Researcher: The target is a bacterial STAS domain-containing protein: MLKITRVTGTGTTTLMVSGRIRAEELPDLRRSVEAEPTRDVVLDLSEVSLVDVEVVRFLLHCEMQGIRLAHCPAYVREWMVREKRPP

The starting design is an antibody Fv: VH: QVQLQQSGPELVRPGVSVKISCKGSGYTSPRAVFHWVKQSHAESLEWIGVISQDGRYINYNQKFKDKATMTVDISSSTAYLELARLTSEDSAIYYCARGSILLKYIEYWGQGTLVTVSS VL: DIVMTQTPKFLLVSAGDKVTITCKASQSVSISVTWYQQKPGQSPKLLIYYTKYRAAGVPDRFTGSGYGTDFTFTISTVQAEDLAVYFCQQHLYSPLTFGGGTKVEIK

This is the structural model for those sequences.
Amino acid sequence: MLKITRVTGTGTTTLMVSGRIRAEELPDLRRSVEAEPTRDVVLDLSEVSLVDVEVVRFLLHCEMQGIRLAHCPAYVREWMVREKRPP
Amino acid sequence: QVQLQQSGPELVRPGVSVKISCKGSGYTSPRAVFHWVKQSHAESLEWIGVISQDGRYINYNQKFKDKATMTVDISSSTAYLELARLTSEDSAIYYCARGSILLKYIEYWGQGTLVTVSS
Amino acid sequence: DIVMTQTPKFLLVSAGDKVTITCKASQSVSISVTWYQQKPGQSPKLLIYYTKYRAAGVPDRFTGSGYGTDFTFTISTVQAEDLAVYFCQQHLYSPLTFGGGTKVEIK
């Protein structure tokens, strides 16, 4: 089950993402990211247990757009490298 | 509210180029993109490519890489599609459209620009 | 390129009928399928995004479902104003590709 907790600091918004992220939750995650009018968004993945390929590609798009991924699990980072290709 | 206003119809001879404009308003996310889509007939939609509103990301459908050039004027929020060396195969309605770079579906469509290539 | 095979190509129905349109992707696109409506003389309009989410203002009679390669779009009780061509689109992999469209006509 996906849970998103928004923590707003000075100039930076951190989205604490926990649980299993499935492709069907991506519209909600996108809305949370885009609720911030600036580009200073951090996705904290320290409590993420599982992702699928659509989520991996979403995370790649986030990084390409300047969104930082904090505490990204090693297996997710390695999967992201393998999934690099144009959107 | 989001609006996309495209330039008017083009009637051109084979071999020339045409440049279509698309002025966007009301969609201010820094992650906004313009898509371009070709409709040759009622049941044929083809994705040409996507360009980000800031011009920093461009991705073409390989089929159109030698035919189409996408650009953007950031200050006026206007996207452009240039079609080179037109043939009758290029006669179509060309849509600009808007969405987010994060999820690649189209949220808003322009009114379309009819391009007719006749000899 | 991912081929989106959309069926049927044409439906002639009566008002009140249920309409079912399918799209089959040539490889898995998970839930990254979106449906557009194009009424005569108009540009396409977003109806359902990411398989099942209705866009703002889209009536409840429009629904979507699916996962992987098989996707379904349904109009539960078709109305006269639903006369249009309907398109599916996958948006997981580049190039983005559309189904061939389904023309729905009302008797």

How does it sit?

Modeller: The structures are modelled, so every effect on binding is a prediction, not a measurement. Numbering is sequential along each chain. CDR-H3 lies against the target's helices, with heavy-chain Leu102 on Arg30, Val33, His61 and Cys62, and Leu103 on Leu26, Arg30 and Phe58. Heavy-chain Glu107 forms a salt bridge with target Arg30, while the light-chain loops reach target residues including Pro27, Glu54 and Arg57. This is our initial reference.

Researcher: What does heavy-chain Arg31Tyr + light-chain Tyr53Phe do?

Modeller: Computed binding goes up, and this mutant becomes the reference. In CDR-H1, arginine only grazes the target, whereas tyrosine settles against Val33, Glu34, Arg39, Gln65 and Ile67. In CDR-L2, Phe53 rests on target Glu24, giving up tyrosine's hydrogen bond to that backbone and its contact with Pro27. This pair alone cannot tell us which change helps.

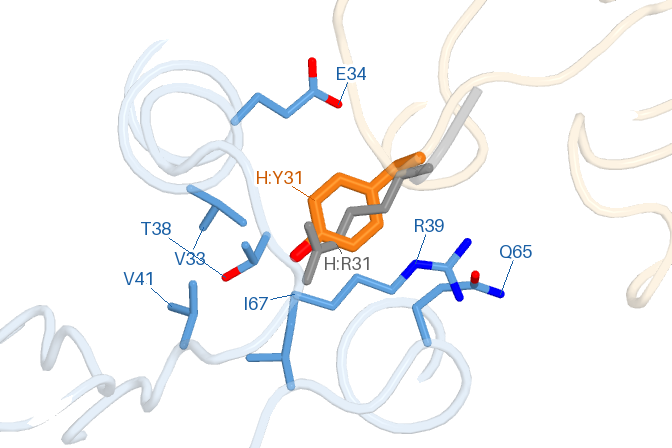
Heavy-chain Arg31Tyr, old side chain gray and new orange, with target residues including Val33, Arg39 and Ile67 in blue. Here and below, any dashes link polar atoms that lie close in one sampled model; the description keeps to bonds found in a majority of the models.

Researcher: And heavy-chain Tyr31Phe + light-chain Tyr50Glu?

Modeller: It is predicted to bind far worse. There is no reliable placement from which to read new contacts. Light-chain Tyr50 hydrogen-bonds to target Glu54 in the reference, so glutamate might be repelled there, but the loss of heavy-chain Tyr31's hydroxyl could also matter.

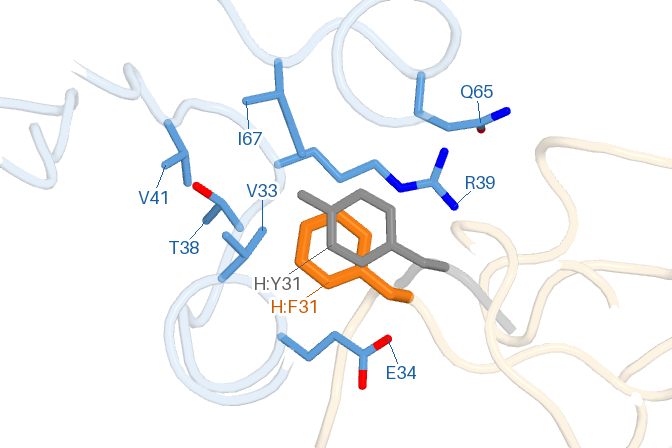
Heavy-chain Tyr31Phe, with target residues including Val33, Glu34 and Gln65.

Researcher: What about light-chain Ile31Val + Leu92Met?

Modeller: Computed binding holds about level, so the reference stays. Ile31 contacts target Ala23, Glu24 and Glu54, and Leu92 contacts target Glu54 and Arg57. Both replacements merely skim the surface, and the contacts don't explain why that costs so little.

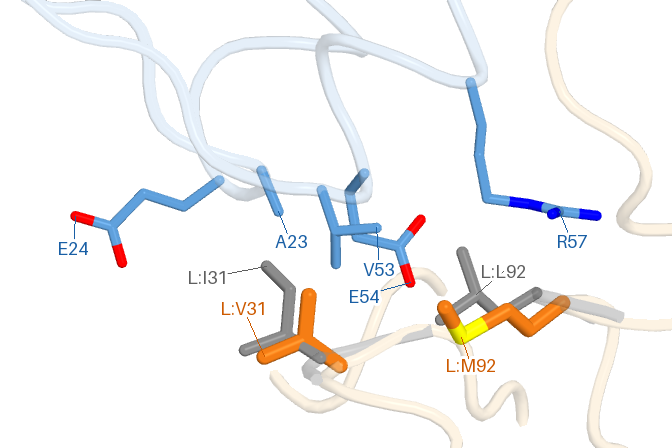
Light-chain Ile31Val + Leu92Met, with target Ala23, Glu24, Val53, Glu54 and Arg57.

Researcher: How does heavy-chain Leu103Phe + light-chain Tyr50Gly fare?

Modeller: It is far inferior by the score, and its position on the target is uncertain. Phenylalanine may crowd leucine's site between target Leu26, Pro27, Arg30 and Phe58, while glycine removes a ring lying against target Ala23, Leu26 and Pro27. Either could be responsible.

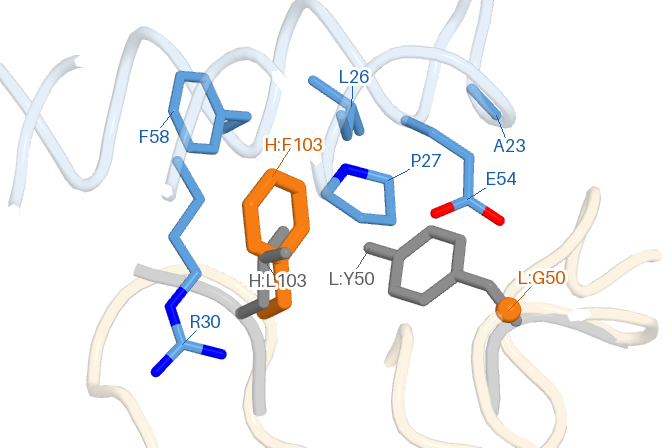
Heavy-chain Leu103Phe + light-chain Tyr50Gly laid onto the earlier design's pose, with target residues including Leu26, Pro27 and Phe58.

Researcher: What happens with heavy-chain Lys104Leu?

Modeller: This mutant is predicted to bind better and takes over as the reference. Lysine at this CDR-H3 position leans on target His61; leucine keeps that contact and adds Pro87. A nonpolar side chain probably suits those rings better than a charged one. Heavy-chain Tyr57 also picks up target Met64.

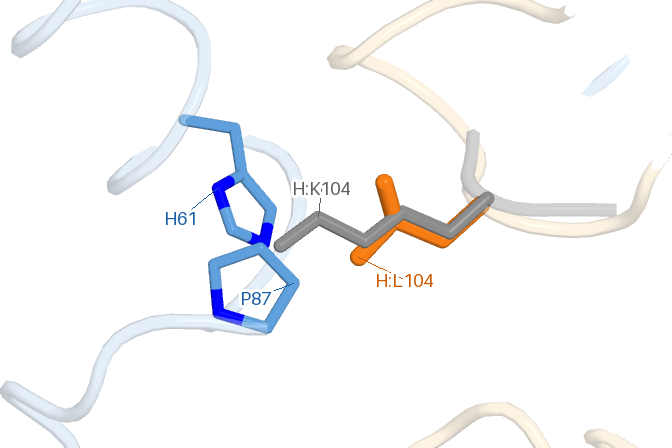
Heavy-chain Lys104Leu, with target His61 and Pro87.

Researcher: And light-chain Ile31Val by itself?

Modeller: The score is about the same, and we keep isoleucine. Valine loses target Glu24 but retains Ala23 and the hydrogen bond from its own backbone to Glu54, so the extra carbon in this CDR-L1 side chain seems dispensable.

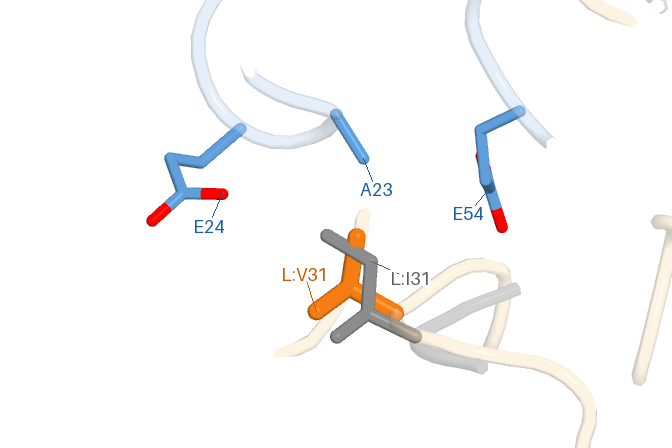
Light-chain Ile31Val, with target Ala23, Glu24 and Glu54.

Researcher: What about heavy-chain Tyr31Pro?

Modeller: Computed binding goes down. Of tyrosine's target partners, proline keeps only Glu34 and Gln65. Heavy-chain Ser29 also loses its hydrogen bond to target Glu34, and heavy-chain Pro30 and Asp54 lose their polar links to target Arg39. A second consecutive proline may reshape the loop as well as covering less surface.

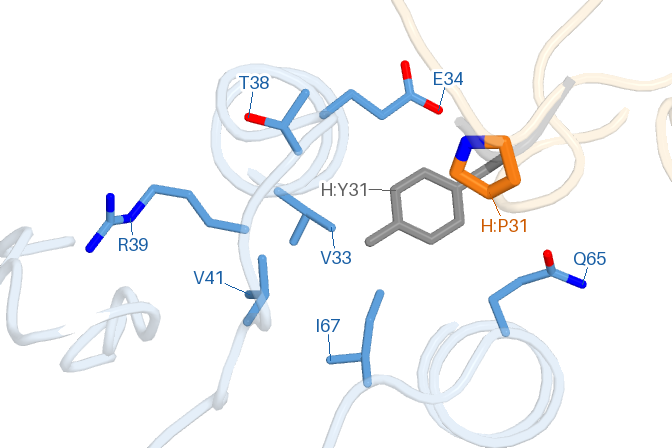
Heavy-chain Tyr31Pro, with target residues including Glu34, Arg39 and Gln65.

Researcher: What does light-chain Tyr50Arg + Leu92Asp give?

Modeller: A large fall in computed binding. Arg50 replaces a glancing contact with a salt bridge to target Glu54, and Asp92 trades leucine's packing and backbone hydrogen bond for a salt bridge to target Arg57. Elsewhere, packing against target Glu24, Arg57 and Met64 is lost. The new charge pairs may not repay the cost of shedding water, though neither change is isolated.

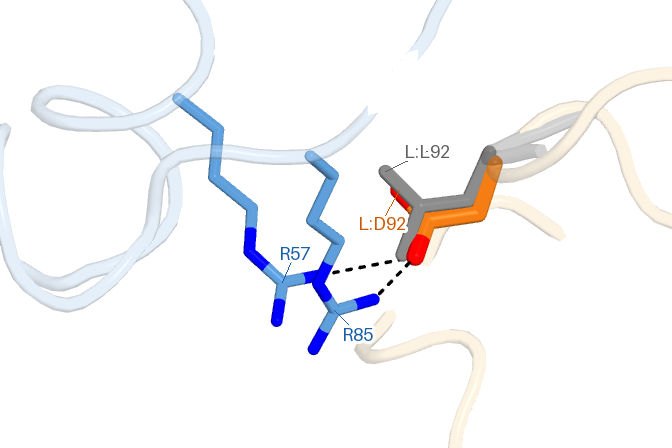
Light-chain Leu92Asp, the old binder laid onto the new pose, with target Arg57 and Arg85.

Researcher: And heavy-chain Tyr31Arg?

Modeller: Restoring arginine is inferior by the score. It touches target Val33 and Ile67 but lacks tyrosine's contacts with Glu34, Arg39 and Gln65. Heavy-chain Asp54 also loses its salt bridge to target Arg39, perhaps disturbed by another positive charge nearby. This single change supports a benefit from Tyr31 itself.

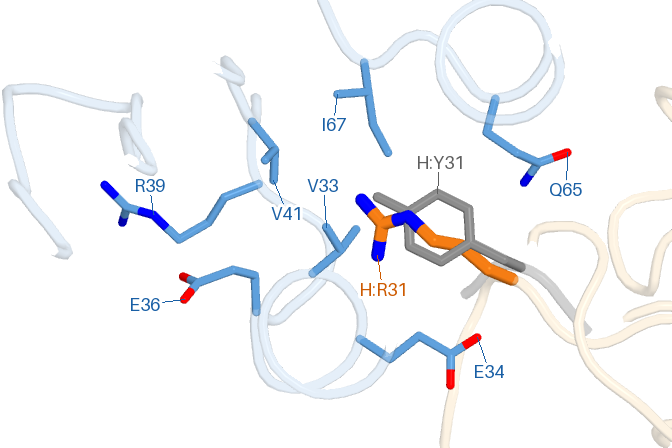
Heavy-chain Tyr31Arg, with target residues including Val33, Arg39 and Ile67.

Researcher: How about heavy-chain Leu102Met + light-chain Tyr50Lys?

Modeller: Computed binding goes down sharply, with no dependable pose to inspect. In the reference, Leu102 nestles among target Arg30, Val33, Glu34, Phe58, His61 and Cys62, where flexible methionine might fit less well. However, this mutant also removes light-chain Tyr50, as the earlier large losses do, so methionine cannot be singled out.

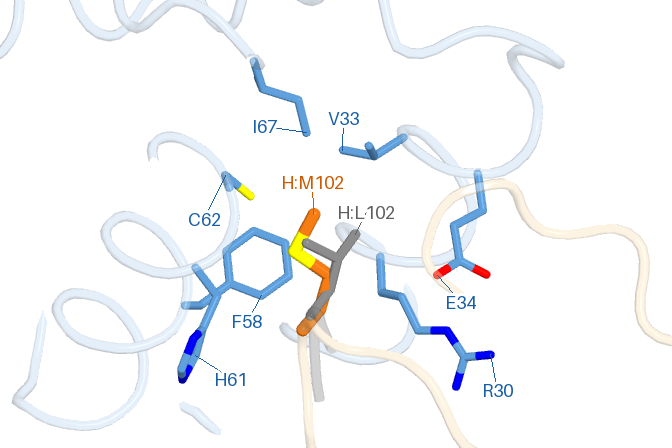
Heavy-chain Leu102Met laid onto the earlier design's pose, with target residues including Val33, Phe58 and His61.

Researcher: What does heavy-chain Leu103Met do?

Modeller: It is predicted to bind about equally well, and leucine stays. Methionine meets the same target residues, Leu26, Pro27, Arg30 and Phe58, suggesting that this site accepts another nonpolar side chain of similar volume.

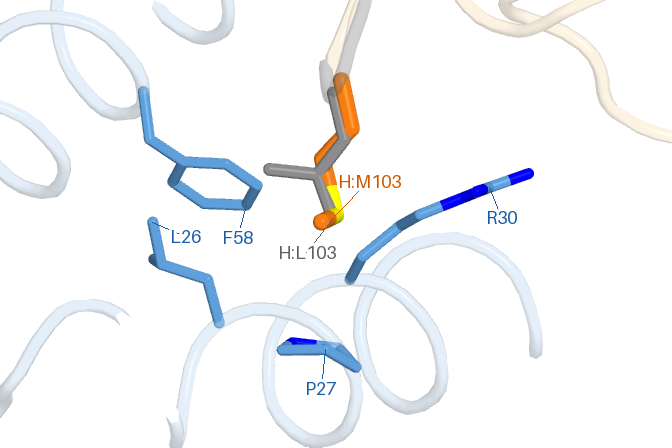
Heavy-chain Leu103Met, with target Leu26, Pro27, Arg30 and Phe58.

Researcher: And light-chain Leu96Arg?

Modeller: It is superior by the score and becomes the reference. Leucine at this CDR-L3 position has no consistent target contact, whereas the longer arginine hydrogen-bonds to the backbone of target Pro87. That bond apparently outweighs having the like charge of target Arg57 nearby.

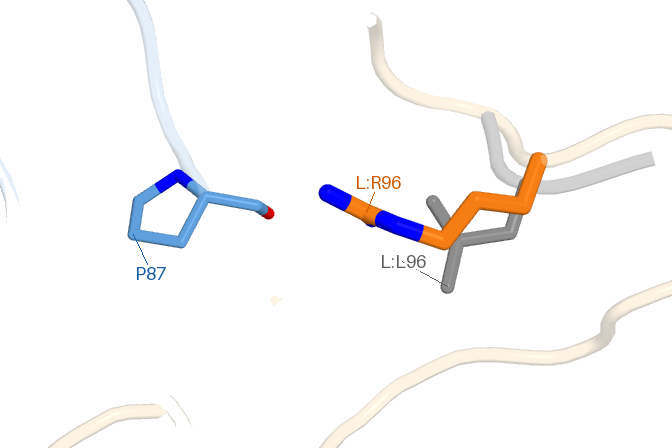
Light-chain Leu96Arg, with target Pro87.

Researcher: What about light-chain Phe53Tyr?

Modeller: Computed binding is essentially unchanged, so phenylalanine remains. Both rings rest on target Glu24, and tyrosine restores a hydrogen bond to its backbone without evident benefit. This suggests that heavy-chain Tyr31 supplies most of the first mutant's gain.

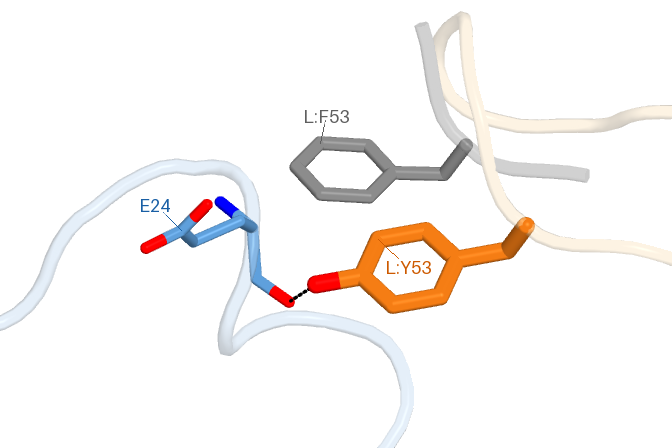
Light-chain Phe53Tyr, with target Glu24.

Researcher: How does light-chain Tyr93Ser fare?

Modeller: The prediction is worse binding. In CDR-L3, Tyr93 lies against target Arg57, Glu83 and Arg85 and hydrogen-bonds to Glu83. Serine only brushes Arg57; it has a hydroxyl but presumably lacks the ring's reach and surface.

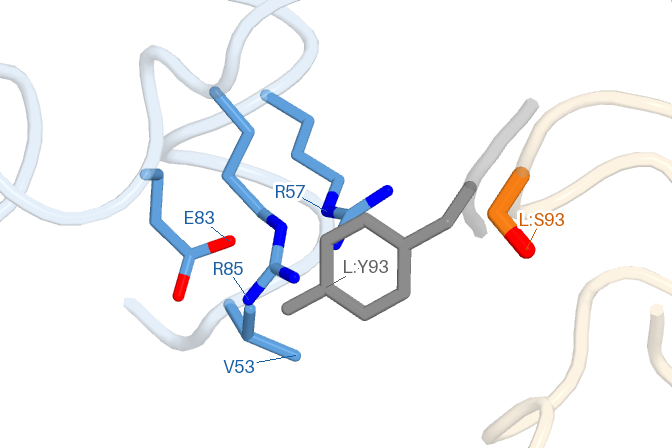
Light-chain Tyr93Ser, with target Val53, Arg57, Glu83 and Arg85.

Researcher: And light-chain Tyr93Glu?

Modeller: That mutant is also inferior by the score. Glutamate forms salt bridges with target Arg57 and Arg85 but gives up the ring's packing and the hydrogen bond to Glu83. Together with serine, this suggests that those contacts matter more than charge pairing here.

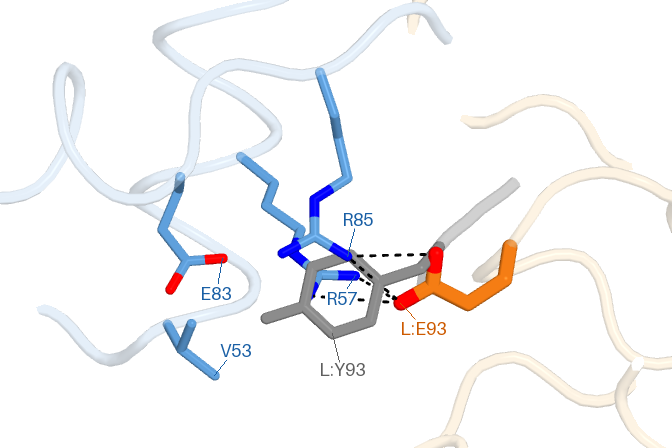
Light-chain Tyr93Glu, with target Val53, Arg57, Glu83 and Arg85.

Researcher: What happens with light-chain Val29Thr?

Modeller: Computed binding stays about level, and valine is kept. Either residue makes only marginal contact with target Glu54, so this CDR-L1 position probably contributes little directly.

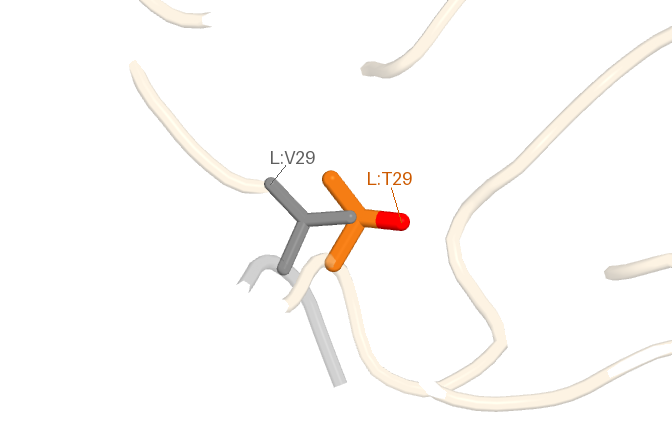
Light-chain Val29Thr, with no target residue near enough to be drawn.

Researcher: Which design is best overall?

Modeller: The one carrying heavy-chain Arg31Tyr + Lys104Leu and light-chain Tyr53Phe + Leu96Arg. It is predicted to bind far better than the start, with a confidently modelled interface.

Its sequence is: VH: QVQLQQSGPELVRPGVSVKISCKGSGYTSPYAVFHWVKQSHAESLEWIGVISQDGRYINYNQKFKDKATMTVDISSSTAYLELARLTSEDSAIYYCARGSILLLYIEYWGQGTLVTVSS VL: DIVMTQTPKFLLVSAGDKVTITCKASQSVSISVTWYQQKPGQSPKLLIYYTKFRAAGVPDRFTGSGYGTDFTFTISTVQAEDLAVYFCQQHLYSPRTFGGGTKVEIK

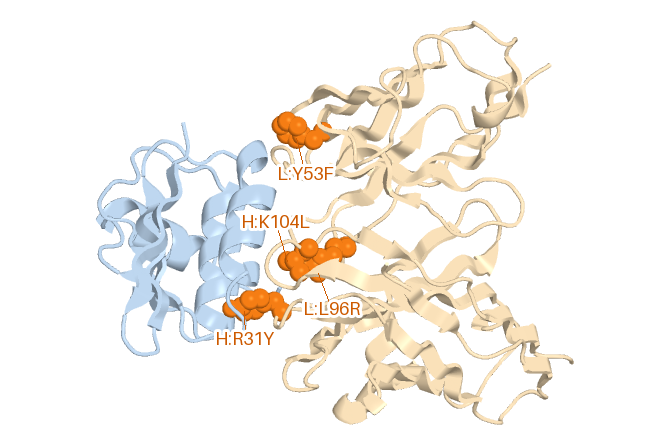
The whole final complex, target pale blue and binder pale orange, with side chains that differ from the start as orange spheres.

Researcher: What does this target want from a binder?

Modeller: The predictions favor a nonpolar CDR-H3 center: heavy-chain Leu102 and leucine or methionine at 103 against the helices around target Phe58, with Leu104 by target Pro87. They also favor tyrosine at heavy-chain 31, covering target Val33 and Ile67, and at light-chain 93, spanning target Arg57, Glu83 and Arg85. Arginine suits light-chain 96, where it reaches the target backbone. Heavy-chain Asp54 and Glu107 pair with target Arg39 and Arg30 respectively, though their importance is untested.

Light-chain 29, 31 and 53 tolerate conservative changes. Avoid proline or arginine at heavy-chain 31, and serine or glutamate at light-chain 93. Keeping light-chain Tyr50 is prudent, since every mutant lacking it is predicted to bind far worse, although each carries a second change. Above all, be wary of trading packing for salt bridges: here, that exchange comes with lower computed binding.